Target, a phage related protein from Anoxybacillus: MQIGEKQIGLKATPLALLYYKQAFNSDLIGDMMKMQSLADDPSTFDSVLLLQIAWAMAKAHEGVGKPFPDFTTWVAELDSFDFSDTTVMGAIMDEATDGFFRRSGRNGGNTK

Starting nanobody, numbered sequentially along its chain: EVQLVESGGGLVQPGGSLRLSCAASGFAFSLFRMSWVRQAPGKGLEWIGRIKAAGGATYNPSLESLVTISRDNSKNTLYLQMNSLRAEDTATYYCARNDIGSSDVYFGMDYWGQGTTVTVSS

Computed backbone of the complex, before any changes:
Amino acid sequence: MQIGEKQIGLKATPLALLYYKQAFNSDLIGDMMKMQSLADDPSTFDSVLLLQIAWAMAKAHEGVGKPFPDFTTWVAELDSFDFSDTTVMGAIMDEATDGFFRRSGRNGGNTK
Amino acid sequence: EVQLVESGGGLVQPGGSLRLSCAASGFAFSLFRMSWVRQAPGKGLEWIGRIKAAGGATYNPSLESLVTISRDNSKNTLYLQMNSLRAEDTATYYCARNDIGSSDVYFGMDYWGQGTTVTVSS
């Protein structure tokens, strides 16, 4: 996906959960659930949390043993991140939701 | 507080077209998947479809040829375009928010609008 002027691969796999825990000492799935409460009050919304989730998925996309910048460096390379660009925020949430919740018993939208 | 307000309902002739809107407020709309659901008089709820936060939609197969769901995240608005309307499309149409932690497309709707009524009659 595109974030700012960069094409960035995101992969919502168990590896992303590990990288998130290692970098932020927090649970990625738990933080996704917390985002619903934060999103219900726009004055408390935490855009950095969304970027942390994206970073973990981007590192997972590169794979084990590949060099990858730490979160601060990675964010600094996003030069023109536009917080009013709701497409990027939505795409991050869609990738995480599809990857981490895709086995919820009814996969695909053509279920009754 | 989360609010969803549908509009655009009314009387329409068979074969006609109509676009419904759902105005969202009180939450970060662009992070949530959204659904349209309808209820014909005296009938149960019928799921129409769901749209992902960034814009890809999935539909009830029985309605797929008649409807198009879209959204404009910059305006916090969800849309339902309906074409070739028939008398059986007479219903109250609801928009609903799918919650992030929900496991199922049909059952993961946590907030609902009050509905807008569409009547298809000659």

All structures and outcomes here are a model's predictions, plausible but never measured.

## Mutant 1

The binder's Gly26 (CDR1) grazes target residues Ala39 to Pro42, while its Lys52 (CDR2) rests against target Asp94 and forms a salt bridge with Asp98. How would you characterise the effect of G26H with K52N?

Prediction: Unfavourable, as modelled binding suffers. No reliable bound structure emerges, so the new contacts are unknown. Losing a positive charge beside two aspartates may contribute, but neither replacement is tested alone.

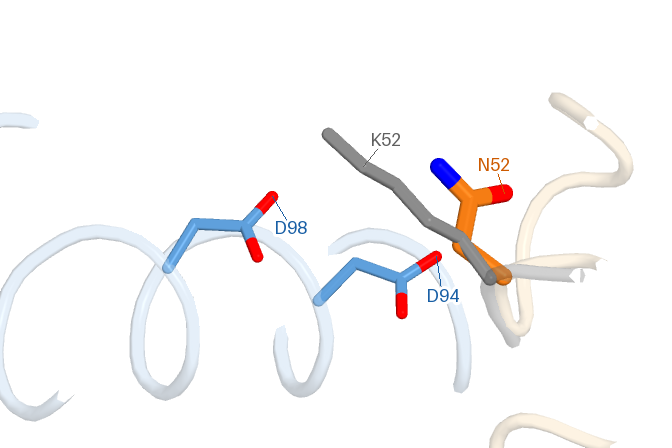
K52N beside target Asp94 and Asp98, with the old side chain gray, the new one orange and target residues blue. Only one of the repeated predictions is pictured each time, with dashes for its possible hydrogen bonds; the discussion ignores those that don't recur across predictions.

## Mutant 2

The binder's Ser30 (CDR1) lies against target Thr86, and its Asp104 (CDR3) just reaches target Arg106. Do S30Q and D104W disrupt association?

Prediction: Yes, association is expected to weaken. Gln30 only skims target Thr86, Met89 and Gly90, and Trp104 skims target Arg103 and Arg106. Neither larger side chain seems to find a snug fit.

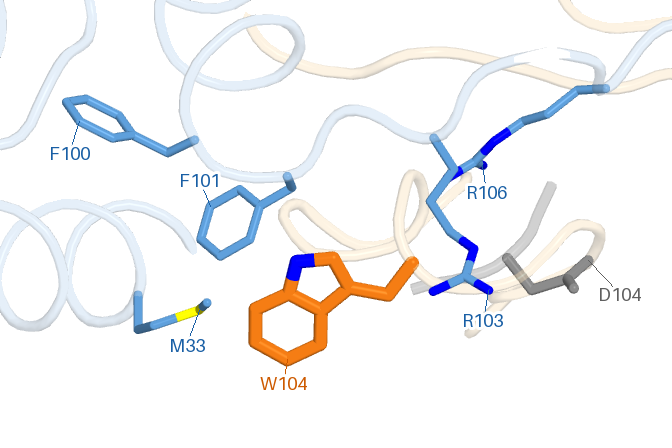
D104W near target Phe101, Arg103 and Arg106, with the old binder laid onto the new pose.

## Mutant 3

The binder's Tyr106 (CDR3) has no lasting contact with the target. Does Y106S do anything to binding at all?

Prediction: Not really, it is computed to be neutral. Serine makes no lasting contact either, so the ring appears dispensable. The starting design remains the current lead.

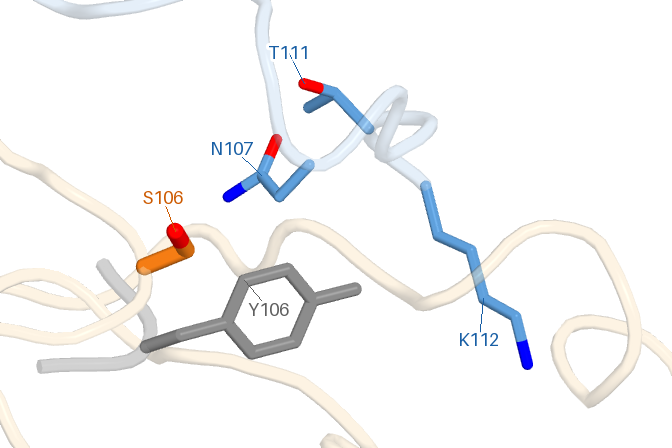
Y106S with target Asn107, Thr111 and Lys112.

## Mutant 4

The binder's small, polar Ser30 (CDR1) sits against target Thr86. Does S30F raise, lower or preserve binding?

Prediction: It raises predicted binding, and this mutant becomes the current lead. Phe30 keeps the Thr86 contact and adds target Phe45 and Met89, although the binder's Leu31 loses target Met93. An aromatic ring probably covers this hydrophobic patch better than serine or the polar glutamine tried earlier.

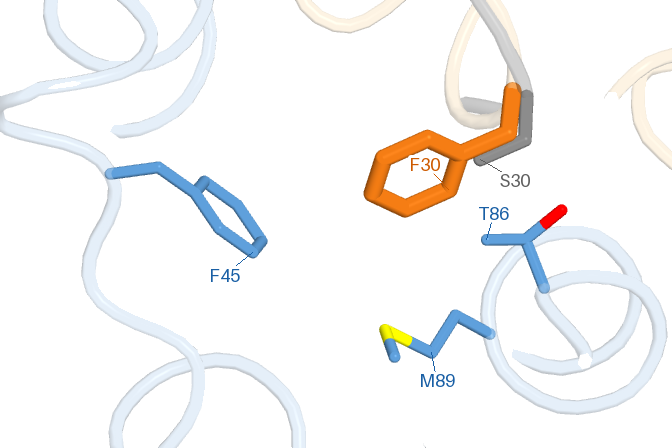
S30F with target Phe45, Thr86 and Met89.

## Mutant 5

In the binder's CDR3, Asp99 brushes target Gln36, and Gly101 brushes target Met33, Thr97 and Phe101. What is the effect of D99S with G101L?

Prediction: Favourable, as modelled binding improves, and both join the current lead. Ser99 hydrogen-bonds to target Gln36, which loses its bond to the binder's Asp110. Leu101 nestles against target Met32, Met33, Gln36 and Phe101, and the binder's Ile100 gains a backbone hydrogen bond to target Thr97. Hydrophobic burial and a better polar partner for Gln36 may both help, though their shares cannot be separated.

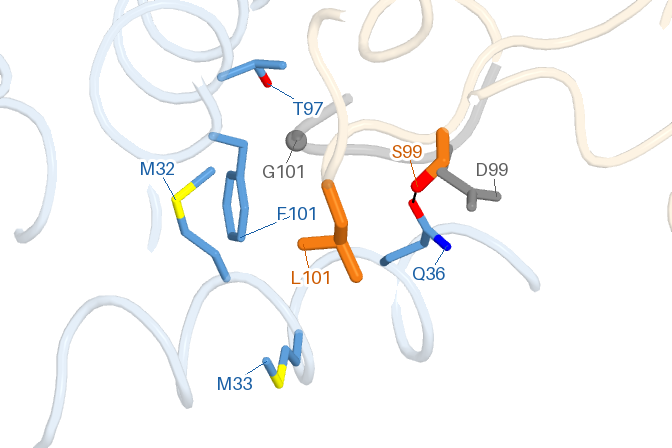
G101L and D99S with target Met32, Met33, Gln36, Thr97 and Phe101.

## Mutant 6

The binder's Ser99 (CDR3) now hydrogen-bonds to target Gln36. Does S99V disrupt association?

Prediction: Yes, computed association is weaker. Val99 presses against Gln36 without the hydrogen bond, and the binder shifts, losing packing against target Met35, Met93 and Asp94 while gaining some against Phe101. The hydroxyl probably matters, and valine's branched shape may also fit poorly.

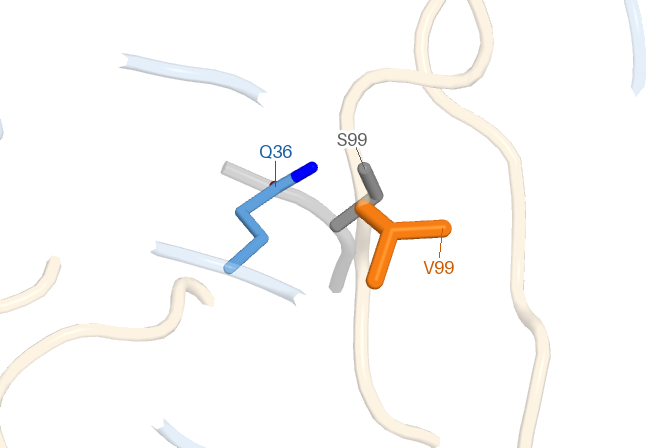
S99V beside target Gln36.

## Mutant 7

The binder's Gly26 (CDR1) grazes target Asp40, Asp41 and Pro42. Its Ala53 (CDR2) rests on target Gly90 and makes a backbone hydrogen bond to Asp94. Do G26Y and A53V change binding at all?

Prediction: Yes, they are expected to weaken it. Tyr26 makes only glancing contact, while Val53 keeps alanine's interactions and also presses on target Asp94. These contacts do not explain the decline.

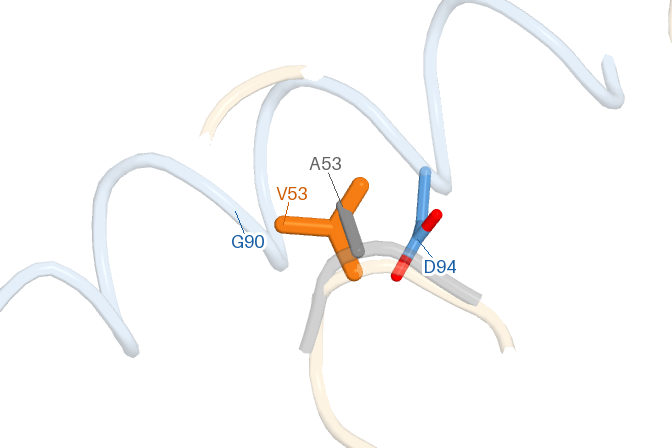
A53V with target Gly90 and Asp94.

## Mutant 8

The binder's Thr58 (CDR2) contacts target Gly109. Its Ile100 (CDR3) lies against target Met35, Gln36 and Met93, with backbone hydrogen bonds to Gln36 and Thr97. Do T58Q and I100S raise, lower or preserve binding?

Prediction: They lower predicted binding sharply. Gln58 scarcely reaches target Asn107, Ser100 retains only faint contacts, and the binder's Ser103 loses its backbone pairing with target Phe101. Removing a hydrophobic anchor at 100 plausibly loosens CDR3, although T58Q could contribute.

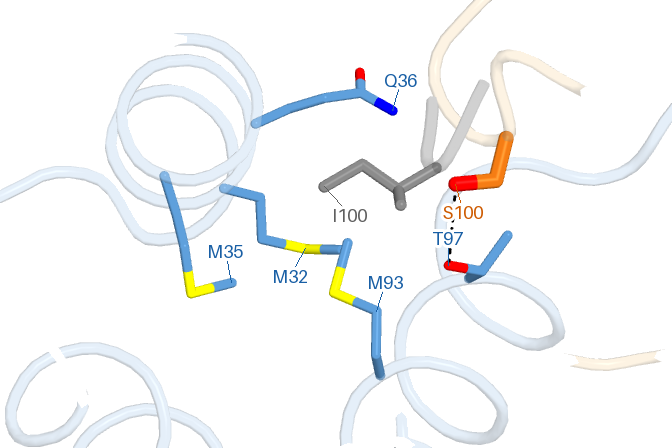
I100S with target Met32, Met35, Gln36, Met93 and Thr97.

## Mutant 9

In the binder's CDR3, Ser99 hydrogen-bonds to target Gln36, and Ser103 uses both backbone and side chain to bond to the backbone of target Phe101. How would you characterise S99F with S103P?

Prediction: Very unfavourable, as modelled binding suffers greatly. Phe99 hardly meets Gln36, and Pro103 lies against target Phe101, Arg102 and Arg103 without hydrogen bonds. Proline has no backbone NH to donate and phenylalanine has no hydroxyl, so lost bonds at both sites are a likely cause.

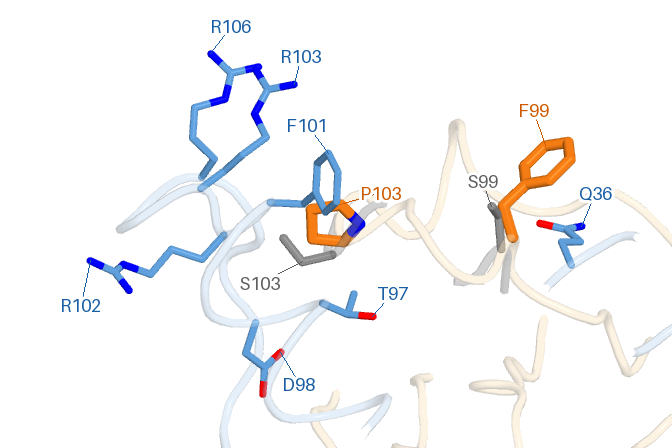
S103P and S99F with target Gln36, Phe101, Arg102 and Arg103.

## Mutant 10

The binder's Ser102 (CDR3) lightly touches target Thr97 and Phe101, while neighbouring Ser103 bonds to that phenylalanine's backbone. Do S102F and S103Y disrupt association?

Prediction: Yes, severe disruption is expected. Phe102 finds no stable partner, and Tyr103 leans on target Thr97 but loses the bonds to Phe101. The binder's Ile100 also loses its bond to Thr97. Two bulky rings may keep this stretch of loop from seating closely.

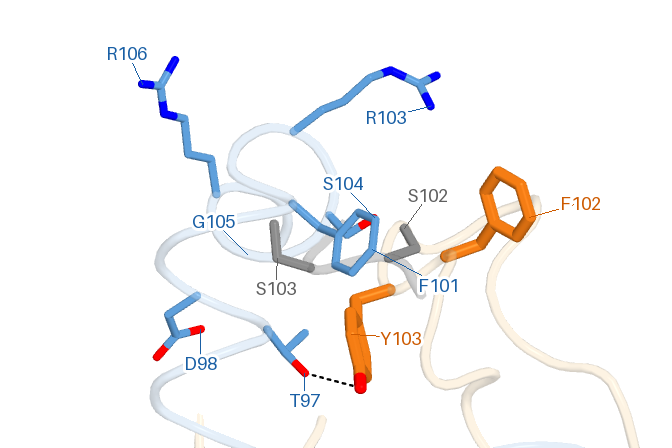
S103Y and S102F with target Thr97, Asp98, Phe101 and Arg103.

## Mutant 11

The binder's Leu31 (CDR1) sits against target Phe45 and Met93, and its Ser99 (CDR3) bonds to target Gln36. Do L31F and S99R do anything to binding?

Prediction: Yes, they greatly weaken computed binding. Phe31 adds contacts with target Met35, Ala39 and Leu50, but Arg99 only grazes Gln36, and the binder's Arg33 loses its hydrogen bond to the backbone of target Asp94. Position 99 again seems intolerant of larger residues, though crowding by Phe31 is also possible.

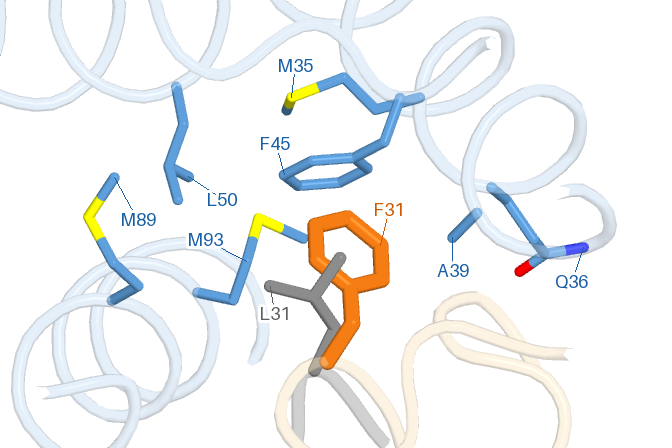
L31F with target Met35, Ala39, Phe45, Leu50 and Met93.

## Mutant 12

The binder's Thr58 (CDR2) rests on target Gly109, and its Ser103 (CDR3) bonds to the backbone of target Phe101. Do T58D and S103A raise, lower or preserve binding?

Prediction: They roughly preserve predicted binding, and neither is kept. Asp58 has no persistent contact. Ala103 lies against target Thr97 and Arg102 and retains the backbone pairing with Phe101. That pairing, lost in the proline and tyrosine mutants, probably matters more than serine's hydroxyl.

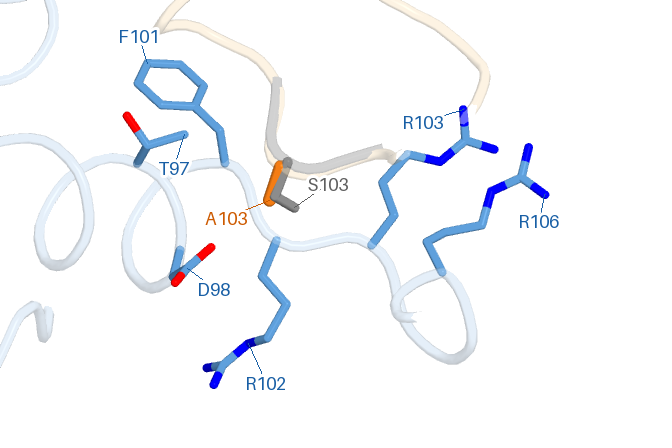
S103A with target Thr97, Phe101 and Arg102.

## Mutant 13

The binder's Ala28 (CDR1) touches target Ala39, and their backbones share a hydrogen bond. Its Val105 (CDR3) has no regular target contact. What is the effect of A28V with V105P?

Prediction: Favourable, as modelled binding improves, and both enter the current lead. Val28 keeps the Ala39 interactions and reaches target Pro42 and Phe45. The binder's Phe30 gives up Phe45, while its framework Val2 gains target Asp40. Valine may fill the hydrophobic patch more fully, and Pro105, still without steady contact, may stiffen CDR3. Either could be responsible.

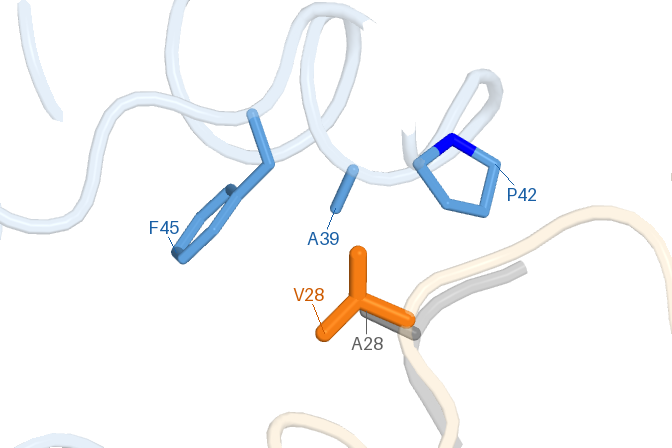
A28V with target Ala39, Pro42 and Phe45.

## Mutant 14

In the binder's CDR1, Phe30 covers target Thr86 and Met89. Nearby Arg33 forms salt bridges with target Asp94 and Asp98, bonds to the Asp94 backbone and touches Thr97. Do F30Y and R33W disrupt association?

Prediction: Yes, association is expected to suffer. Tyr30 keeps phenylalanine's contacts. Trp33 hydrogen-bonds to Asp94 and lies against Thr97 and Asp98, but cannot form salt bridges. Lost charge pairing is the likeliest reason, though the binder's framework Asn73 also loses a hydrogen bond to Thr86.

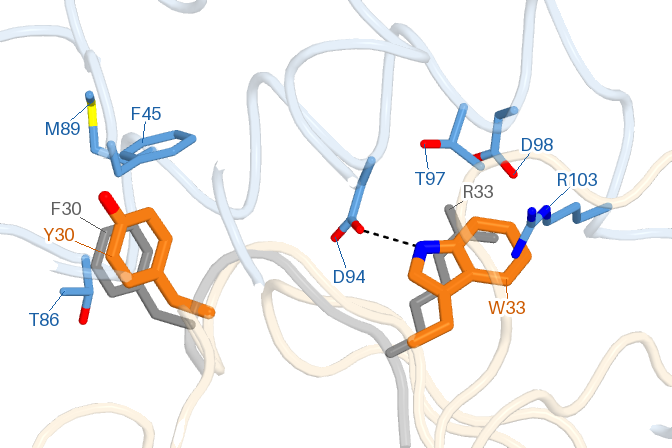
R33W and F30Y with target Thr86, Met89, Asp94, Thr97 and Asp98.

## Mutant 15

The binder's Val28 (CDR1) contacts target Ala39, Pro42 and Phe45. Its Ile100 (CDR3) lies against target Gln36 and Met93. Do V28T and I100F change binding at all?

Prediction: Not really, computed binding is similar, and the current lead stands. Both positions keep their backbone hydrogen bonds. Thr28 now packs only against Phe45, while Phe100 adds target Met32 and Met35. A loss and a gain may cancel, and position 100 seems to accept another large hydrophobic residue.

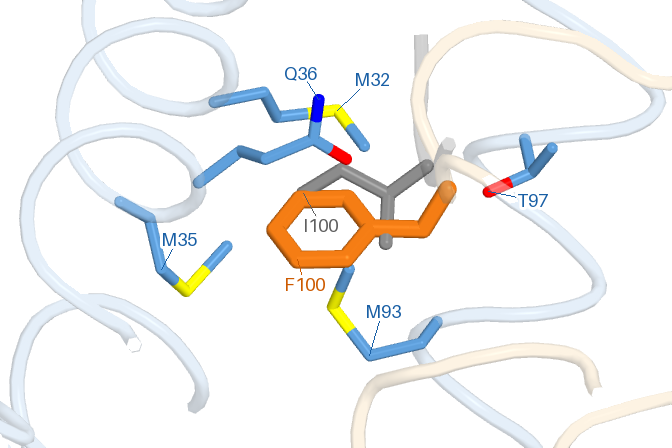
I100F with target Met32, Met35, Gln36, Met93 and Thr97.

## Mutant 16

The binder's Phe27 (CDR1) skims target Ala39, Asp40 and Pro42. Does F27Y raise, lower or preserve binding?

Prediction: It preserves predicted binding and is not carried forward. Tyr27 skims the same residues, its added hydroxyl apparently finding no partner on the target.

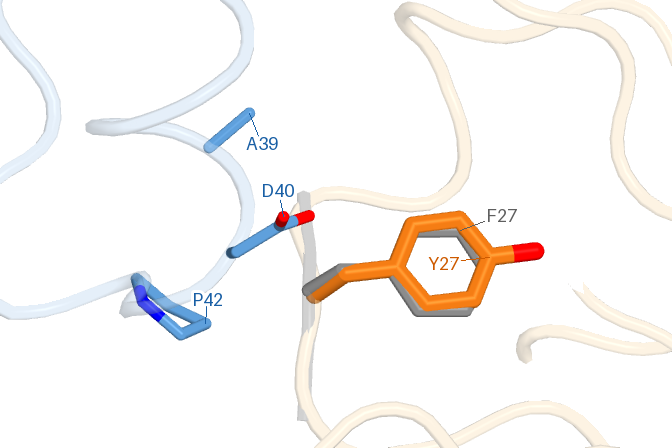
F27Y with target Ala39, Asp40 and Pro42.

## Mutant 17

The binder's Leu31 (CDR1) rests against target Phe45 and Met93, and its Asp110 (CDR3) just reaches target Gln36. How would you characterise L31K with D110E?

Prediction: Very unfavourable, as modelled binding falls steeply. Lys31 lies among target Met35, Phe45 and Met93, while Glu110 remains marginal. Burying a charge among nonpolar side chains is probably the main cost, although L31K is not tested alone.

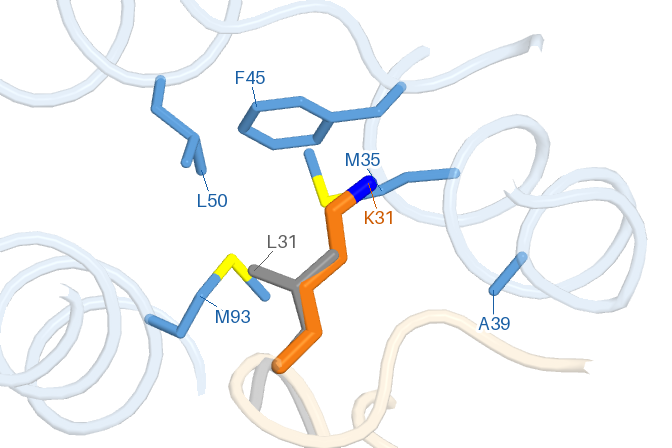
L31K with target Met35, Ala39, Phe45, Leu50 and Met93.

## What the predictions favor

The best design is mutant 13, which carries A28V, S30F, D99S, G101L and V105P and is predicted to bind far better than the start, with a confidently modelled interface.

Its sequence: EVQLVESGGGLVQPGGSLRLSCAASGFVFFLFRMSWVRQAPGKGLEWIGRIKAAGGATYNPSLESLVTISRDNSKNTLYLQMNSLRAEDTATYYCARNSILSSDPYFGMDYWGQGTTVTVSS

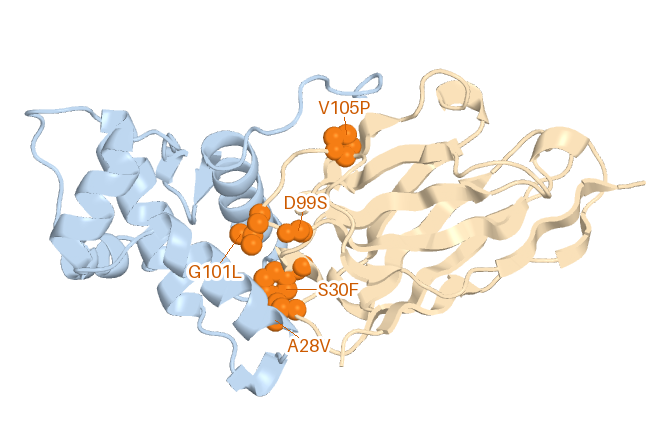
The final complex, with the target pale blue, the binder pale orange and side chains that differ from the start as orange spheres.

The predictions favor hydrophobic side chains in two groups on the binder. In CDR1, Val28, Phe30 and Leu31 cover target Pro42, Phe45, Met89 and Met93, with S30F the only gain traced to a single replacement. In CDR3, isoleucine or phenylalanine at 100 and leucine at 101 meet the methionine-rich surface around target Gln36.

They also favor specific polar partners. The binder's Arg33 and Lys52 supply positive charge opposite target Asp94 and Asp98, and its Arg97, never varied, pairs with target Asp40. Binder position 99 does best with a small hydrogen-bonding serine facing target Gln36, and position 103 with serine or alanine, whose backbone can pair with target Phe101.

The predictions argue against a charge at binder position 31, a small polar residue at 100, larger residues at 99, proline at 103, paired aromatics at 102 and 103, and removing the positive charge at 33 or 52. Most of these warnings are inferred from paired replacements.